Designing a minibinder against a STAS/SEC14 domain-containing protein

The target is a STAS/SEC14 domain-containing protein from unclassified Acidobacteriota, and the sequence used here may be one domain of it. The site is mostly helical, with some strand and loop residues, and mixes hydrophobic side chains with charged ones.

Target sequence: MPATYEIDKQRRLVITTGLGRITLANALEHQEKLRKDPDFDPSFSQIMDLTRITEFALEANDIRRLAQGTIFSRESRRAIIASSDLVYGFGRMFEILREIAGENGIRVFRDLDEALDWILPKSTSA

Starting minibinder, 69 residues: MTKEERLKKIDLEALVDIVHGKYLYGEKSEKEKEYIKEILAEFPELTDALFNKYKERMERIKAERKKNN

Co-folded model of the target and the binder:
């Protein structure tokens, strides 16, 4: 499966790692697995680490559908970590679309530490 | 000015430039983001065109990098 995740309940954080080819189907599958996970809480924040993907197979309509079908609460902070310009630009466009809809809890970063600083009020970097 | 006339004045390539941005790595320009937000809020029909043109540009750049290896 091209996405794996772990839930850090102490930090109230879901850490999703994307691997290989990301498609709408596997993105939706990840969301459904997470929704059904008894450790998941919609108020948790999320890191979406996409730095290791080899192909980004999402199209514009897919991005809108993913943006509309959130399983997280309005107060969650969801950070997308992107190394390629393609993924970064789509992440930025996703962020923009959500802000048009009145949601400011999605941002794209190049660096995990910056993302954690944004998500956690006082990051406990190791 | 009519909505259609305002739409004709929008430069889609300029929007792609903003998304692609030379400063994506270190820039936190709220003005550029607010501009795109205003455009896409008024003309939501441009959203798909913007995504698709951005993807086309990135694929073209990737293909050019391969030729130069």
């Amino acid at each position: 499966m091209p996405a794996t995740y772990e839930i850090d309940k102490q930090r109230r954080l879901v850490i999703t790692t994307g691997l290989g080819r990301i498609t709408l189907a596997n993105a939706l599958e990840h969301q459904e697995k997470l929704r059904k996970d008894p450790d998941f809480d919609p108020s948790f924040s999320q890191i979406m680490d996409l730095t290791r993907i080899t192909e980004f197979a999402l199209e514009a309509n897919d991005i809108r559908r993913l943006a509309q079908g959130t399983i997280f609460s309005r107060e969650s902070r969801r950070a997308i970590i992107a190394s390629s310009d393609l993924v970064y630009g789509f992440g930025r466009m996703f962020e923009i679309l959500r802000e048009i809809a009145g949601e400011n809890g999605i941002r794209v970063f190049r660096d995990l530490d910056e993302a954690l600083d944004w998500i956690l009020p006082k990051s406990t970097s190791a | 000015m009519t909505k259609e006339e305002r739409l004709k004045k929008i430069d889609l390539e300029a929007l792609v430039d903003i998304v692609h941005g030379k400063y994506l790595y270190g820039e936190k320009s709220e003005k550029e983001k607010e501009y795109i937000k205003e455009i896409l809020a008024e003309f939501p029909e441009l959203t798909d065109a913007l995504f698709n043109k951005y993807k086309e540009r990135m694929e073209r750049i990737k293909a050019e990098r391969k030729k130069n290896n």

All structures and binding outcomes described here are computed predictions, not measurements.

At the start, binder helix 4 lies against target residues including Ala60, Ile63, Leu86, Phe90 and Met93. Helix 3 meets the target's Glu95, Ile96, Glu99 and Ile100, and helix 2 its Gly89, Arg92 and Met93. Each variant is made from the best design so far and compared with it, and replacements always refer to the binder.

With L50M, in helix 4, the modelled interaction gets weaker. Leu50 rests against target Met93, while the variant cannot be placed on the target with confidence, so its contacts are unknown. Branched leucine may hold this spot better than flexible methionine, and it stays.

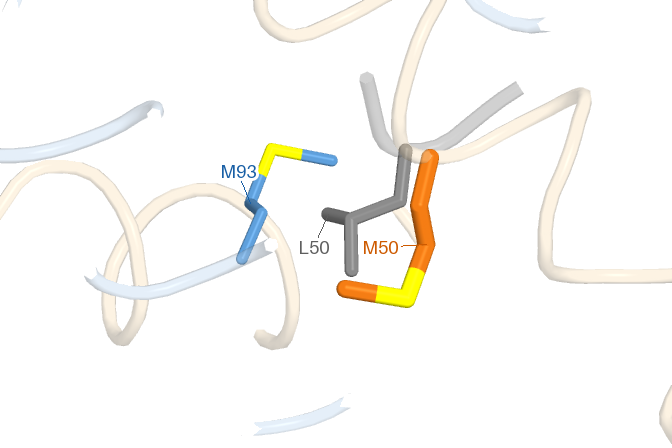
L50M beside target Met93, with the old side chain in gray, the new one in orange and the target in blue. These views use one predicted model apiece and draw its polar contacts as dashes; the text follows the consensus of the predictions, so the two can differ.

E30M, in helix 3, makes the modelled interaction stronger and is carried forward. Neither glutamate nor methionine touches the target consistently, so local contacts do not explain the gain. Elsewhere, the backbone of binder Gly21 gains a hydrogen bond to target Arg92, and binder Tyr25 now bonds to target Glu95 and lies against Arg107. The effect may be indirect.

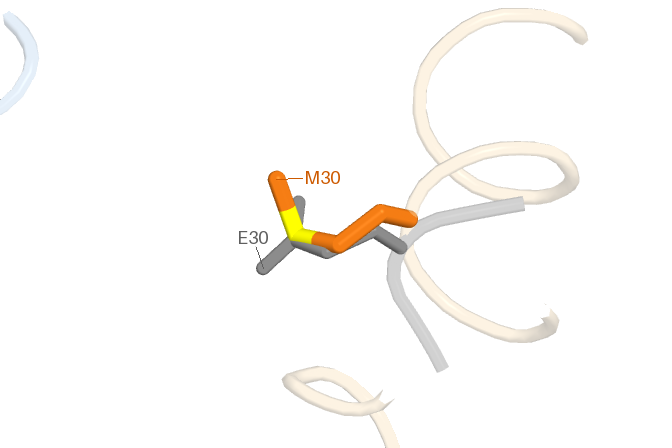
E30M, with no target residue near enough to draw.

V19Q+F51Y, in helices 2 and 4, weakens the modelled interaction and is dropped. Position 19 trades packing against target Gly89 and Met93 for a hydrogen bond to the Gly89 backbone. Position 51 also leaves Met93 and bonds to the backbone of target Leu58, while the recent contacts of binder Gly21 and Tyr25 disappear. Polar groups may suit this hydrophobic patch poorly, though neither replacement can be blamed alone.

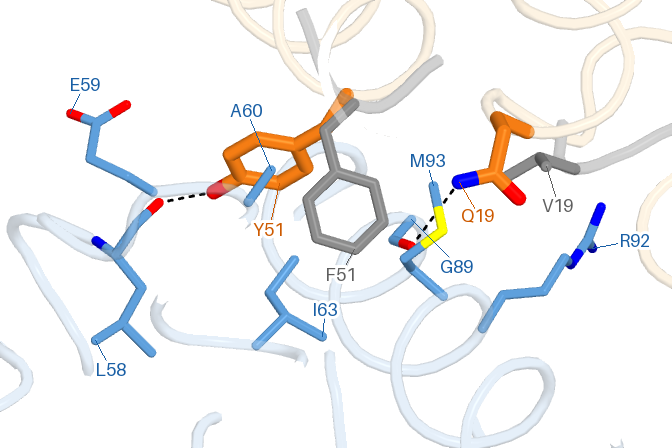
V19Q+F51Y among target Leu58, Glu59, Ala60, Ile63, Gly89, Arg92 and Met93.

M58Y, further along helix 4, gives a weaker modelled interaction, so Met58 remains. Methionine touches target Asp85 and Leu86, whereas tyrosine reaches only Asp85, and binder Lys55 loses contact with target Phe90. The rigid ring probably adapts less well to this surface.

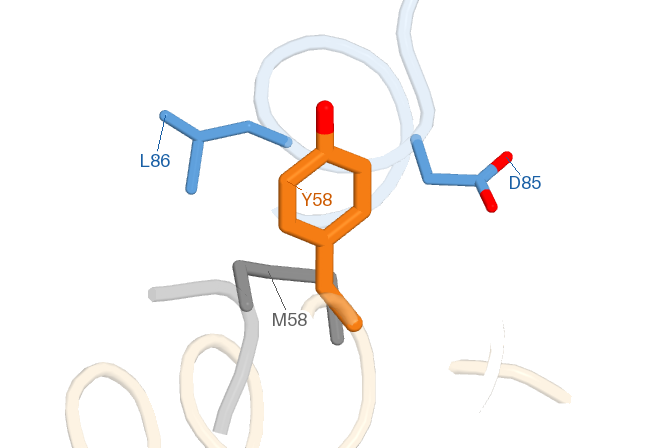
M58Y next to target Asp85 and Leu86.

After F51L, the modelled interaction is stronger, and Leu51 joins the best design so far. Leucine meets the same target residues as phenylalanine: Ala60, Ile63, Phe90 and Met93. Binder His20 gains contact with target Asp85, while binder Gly21 loses its bond to target Arg92. A smaller side chain that is still hydrophobic may let helix 4 settle more comfortably.

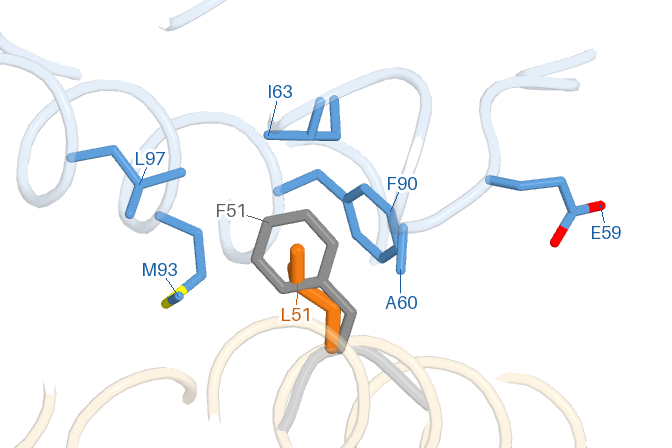
F51L among target Glu59, Ala60, Ile63, Phe90, Met93 and Leu97.

T47V, in helix 4, leaves the modelled interaction about the same and is not kept. Valine, similar to threonine in shape, retains the contacts with target Arg64 and Leu97 and adds Met93, while binder Lys33 parts from target Ile96. The threonine hydroxyl seems to matter little here.

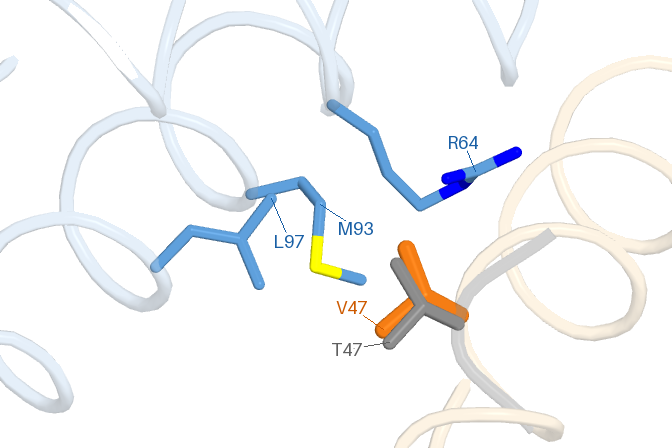
T47V with target Arg64, Met93 and Leu97.

With K55Q, also in helix 4, the modelled interaction weakens, and lysine stays. Lys55 lies along target Leu86 and Phe90 and forms a salt bridge with Glu59. Glutamine preserves the packing without the bridge, and the backbone of binder Ile18 loses its hydrogen bond to target Arg92. This suggests that a positive charge is useful near the target's Glu59 loop.

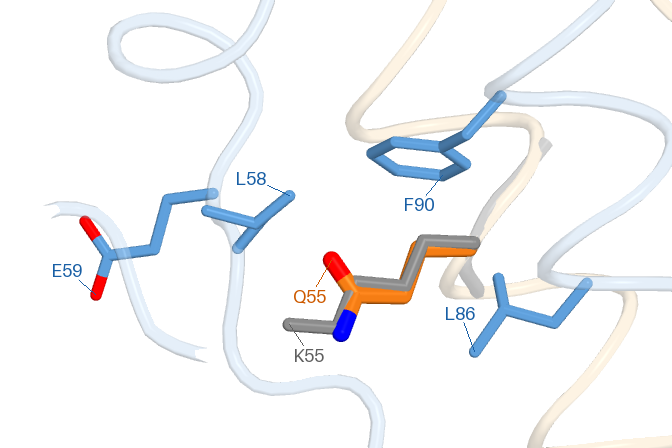
K55Q beside target Leu58, Glu59, Leu86 and Phe90.

K55M makes the modelled interaction weaker and is set aside. Of lysine's target partners, methionine keeps only Leu86. Binder Tyr54 also loses its packing against target Leu86 and Phe90, and binder Lys33 comes near the like charge of target Arg92. A long nonpolar chain alone apparently cannot stand in for lysine.

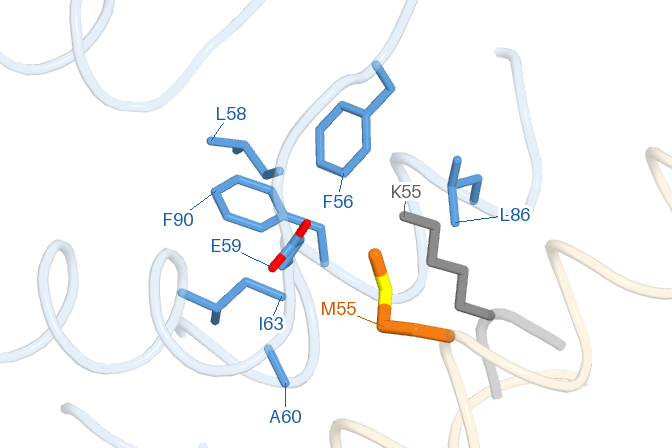
K55M among target Phe56, Leu58, Glu59, Ala60, Ile63, Leu86 and Phe90.

K37Y+Y54N, in helices 3 and 4, produces a far weaker modelled interaction, and neither replacement is kept. Tyr37 retains lysine's packing against target Glu99 and Ile100 and adds Ile96, but a hydrogen bond replaces the salt bridge to Glu99. Binder Tyr54 covers target Asp85, Leu86, Gly89 and Phe90 and bonds to the backbone of Asp85 and Gly89, whereas the short asparagine touches only Met93. Losing the ring is a plausible cause, though this variant does not isolate it.

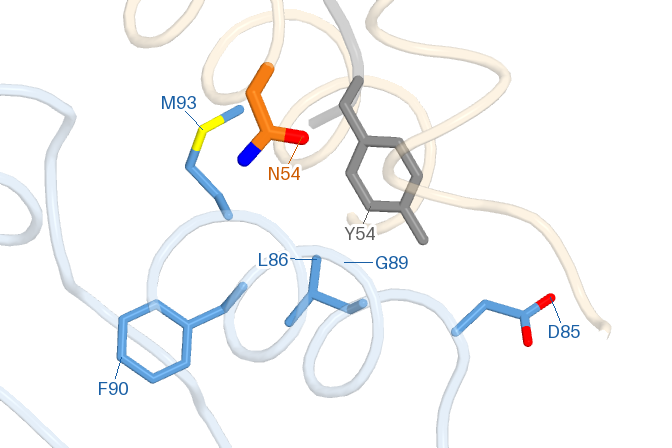
Y54N with target Asp85, Leu86, Gly89, Phe90 and Met93.

A41Q+K55R, in helices 3 and 4, strengthens the modelled interaction, and both replacements are carried forward. Ala41 hardly reaches target Ile100, while the longer glutamine rests against it. Arg55 keeps the packing against target Leu86 and Phe90 and exchanges the Glu59 salt bridge for a hydrogen bond to the Leu58 backbone. The bridge itself therefore looks dispensable with this positive side chain, but the gain could come from either replacement or both.

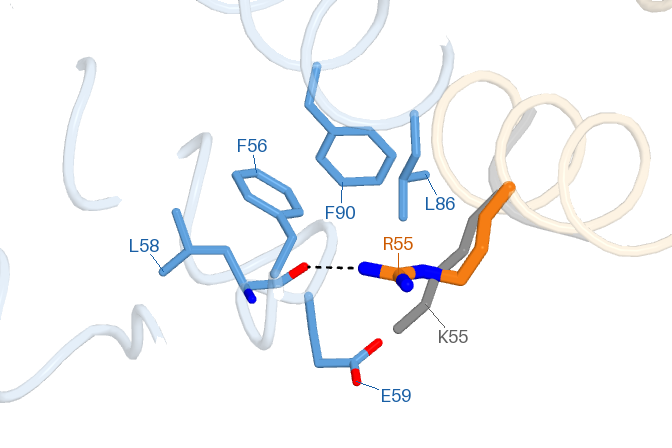
K55R beside target Phe56, Leu58, Glu59, Leu86 and Phe90.

With Y23K, in the loop after helix 2, the modelled interaction gets stronger, giving a new best design so far. Neither side chain has a lasting target contact. Nearby, binder Val19 and Leu24 gain packing against target Arg92, and the backbone of binder Gly21 bonds to target Tyr88. Binder His20 loses a hydrogen bond to target Asp85, and binder Tyr54 its contact with target Leu86. Lysine may help by changing how the loop sits.

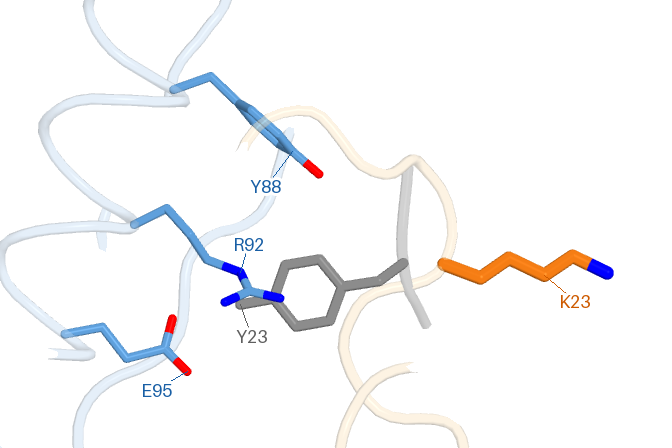
Y23K with target Tyr88, Arg92 and Glu95.

D48Y+Y54H, both in helix 4, leaves the modelled interaction far weaker and is discarded. Asp48 touches target Ala60 and forms a salt bridge with Arg64, while tyrosine keeps only Ala60. His54 bonds to the target backbone at Asp85 and Leu86 instead of Asp85 and Gly89, and its packing shifts from Asp85 to Leu86. Binder Val19 also comes off target Arg92 and Met93. Either replacement could be responsible.

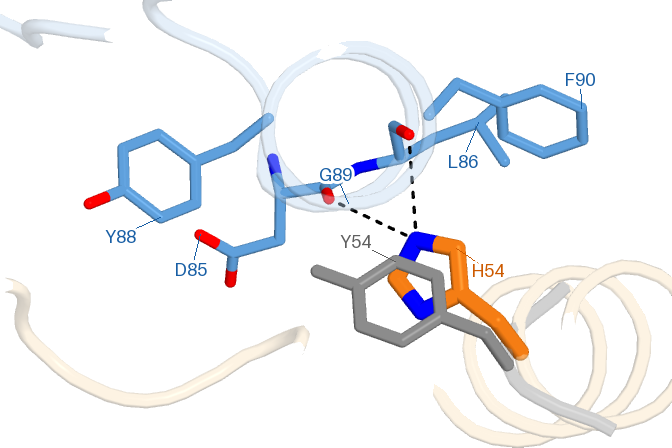
Y54H among target Asp85, Leu86, Tyr88, Gly89 and Phe90.

Y54F weakens the modelled interaction, so tyrosine is retained. Phenylalanine still lies over target Gly89 and Phe90 and touches Leu86 in place of Asp85, but the hydrogen bonds to the target backbone are gone. Binder Val19 loses target Arg92, and binder Gly21 its bond to target Tyr88. The tyrosine hydroxyl probably helps to hold the ring in position.

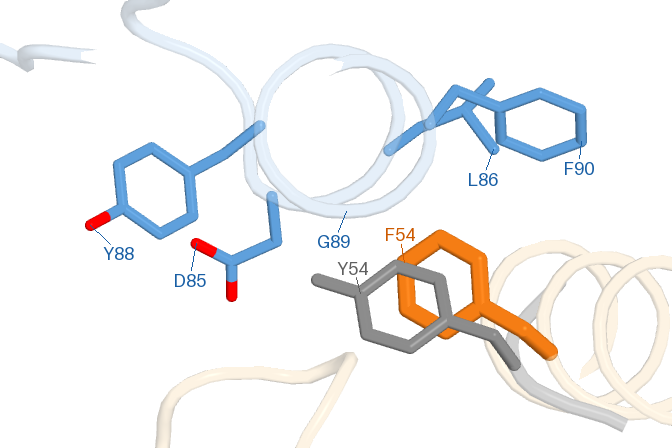
Y54F among target Asp85, Leu86, Tyr88, Gly89 and Phe90.

With Y54H alone, the modelled interaction gets far weaker, and the variant is dropped. Histidine again bonds to the backbone of target Asp85 and Leu86 but not Gly89, and binder Gly21 loses its bond to target Tyr88. This replacement is enough for a large loss, which leaves the effect of D48Y unknown. Since phenylalanine costs less, a larger, less polar ring may matter more here than hydrogen bonding as such.

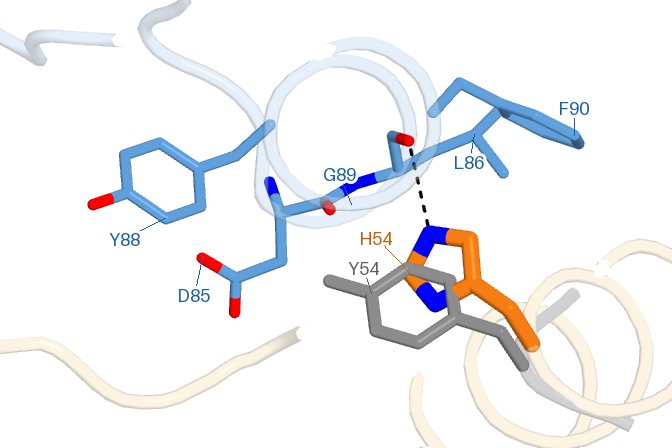
Y54H with target Asp85, Leu86, Tyr88, Gly89 and Phe90.

Y25D, in the binder loop, results in a weaker modelled interaction and is not adopted. Tyr25 lies against target Glu95 and Arg107, with hydrogen bonds to Glu95 and the Val108 backbone. Aspartate holds no steady contact. It is probably too short to span the gap, and its negative charge may be unwelcome near Glu95.

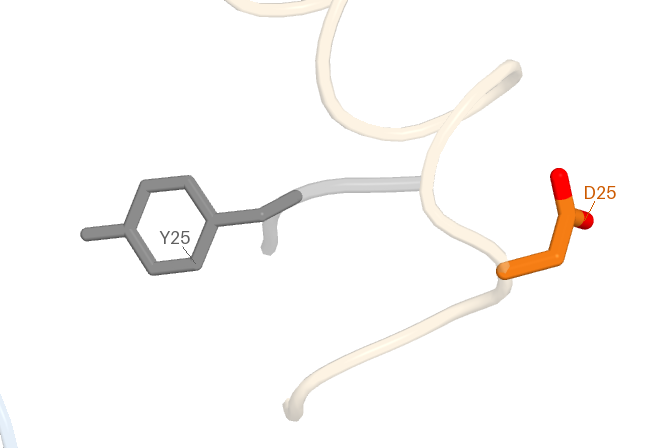
Y25D, with the old binder overlaid on the new pose and no target residue near enough to draw.

L24G+Y54F, in the loop and helix 4, leaves the modelled interaction essentially unchanged, and the best design so far stands. Leu24 rests against target Tyr88 and Arg92, whereas glycine bonds to Tyr88 through its backbone. Phe54 again packs without tyrosine's hydrogen bonds. Because Y54F alone is predicted to be weaker, glycine appears to compensate, perhaps by letting the loop bend differently. Its effect alongside Tyr54 is untested.

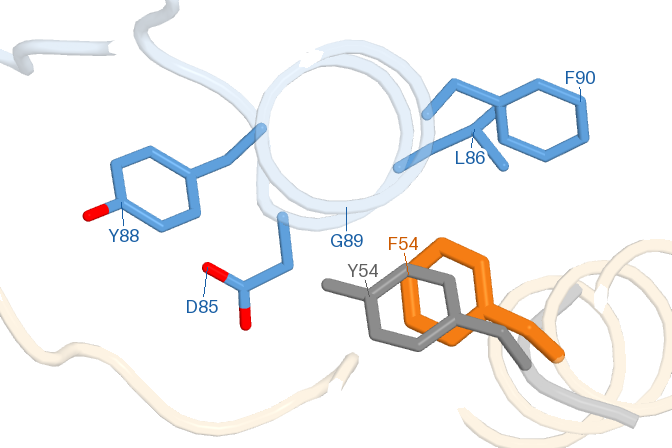
Y54F with target Asp85, Leu86, Tyr88, Gly89 and Phe90.

After L24I, the modelled interaction is weaker, so leucine stays. Isoleucine loses the packing against target Tyr88 and Arg92 and finds no steady partner in exchange. The two side chains are the same size, but isoleucine branches next to the backbone, which may restrict the loop in a way that leucine and glycine do not.

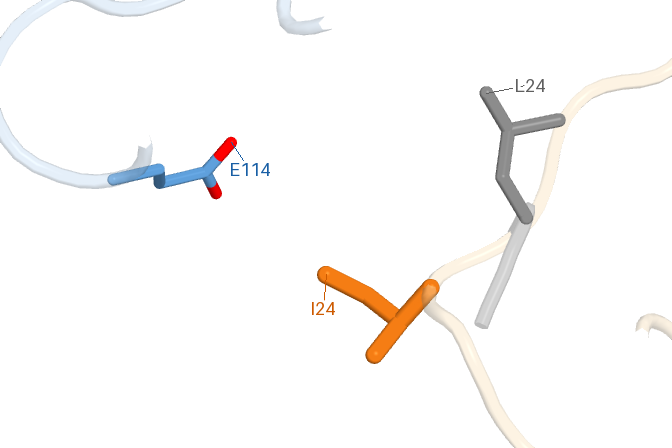
L24I with target Glu114, the old binder overlaid on the new pose.

The best design overall carries Y23K+E30M+A41Q+F51L+K55R. Its modelled interaction is far stronger than that of the starting design, and its interface is predicted with confidence.

Final sequence: MTKEERLKKIDLEALVDIVHGKKLYGEKSMKEKEYIKEILQEFPELTDALLNKYRERMERIKAERKKNN

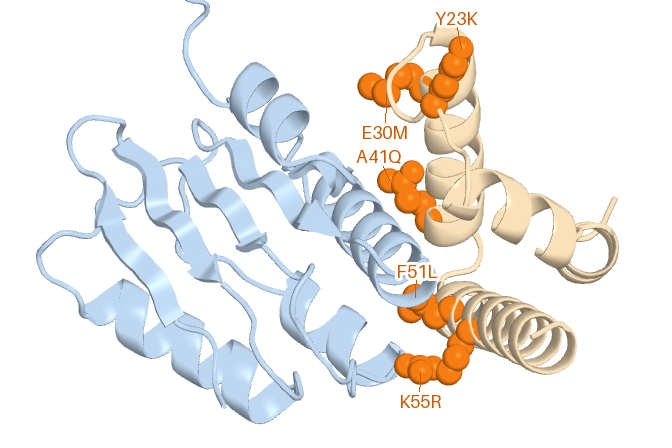
The whole final complex, with the target in pale blue, the binder in pale orange and side chains that differ from the start as orange spheres.

Against this target, the predictions favor a helix 4 that fits closely over the hydrophobic surface around target Phe90 and Met93. Binder position 54 does best with tyrosine, which combines ring packing with bonds to the target backbone. Leucine is preferred at 50 and 51, methionine at 58, and a long, positive side chain at 55, while 47 accepts threonine or valine. On helix 3, the final model pairs binder Lys33 and Lys37 with the acidic patch at target Glu95 and Glu99, and binder Gln41 with target Ile100, though their separate contributions are untested.

In the binder loop, the predictions favor Tyr25 reaching target Glu95 and Arg107, and Leu24 against target Tyr88 and Arg92. Binder Lys23 and Met30 help without steady contacts of their own. The predictions argue most clearly against a smaller polar residue at 54, and also against glutamine or methionine at 55, methionine at 50, tyrosine at 58, aspartate at 25, isoleucine at 24, and adding polar groups at 19 and 51 together.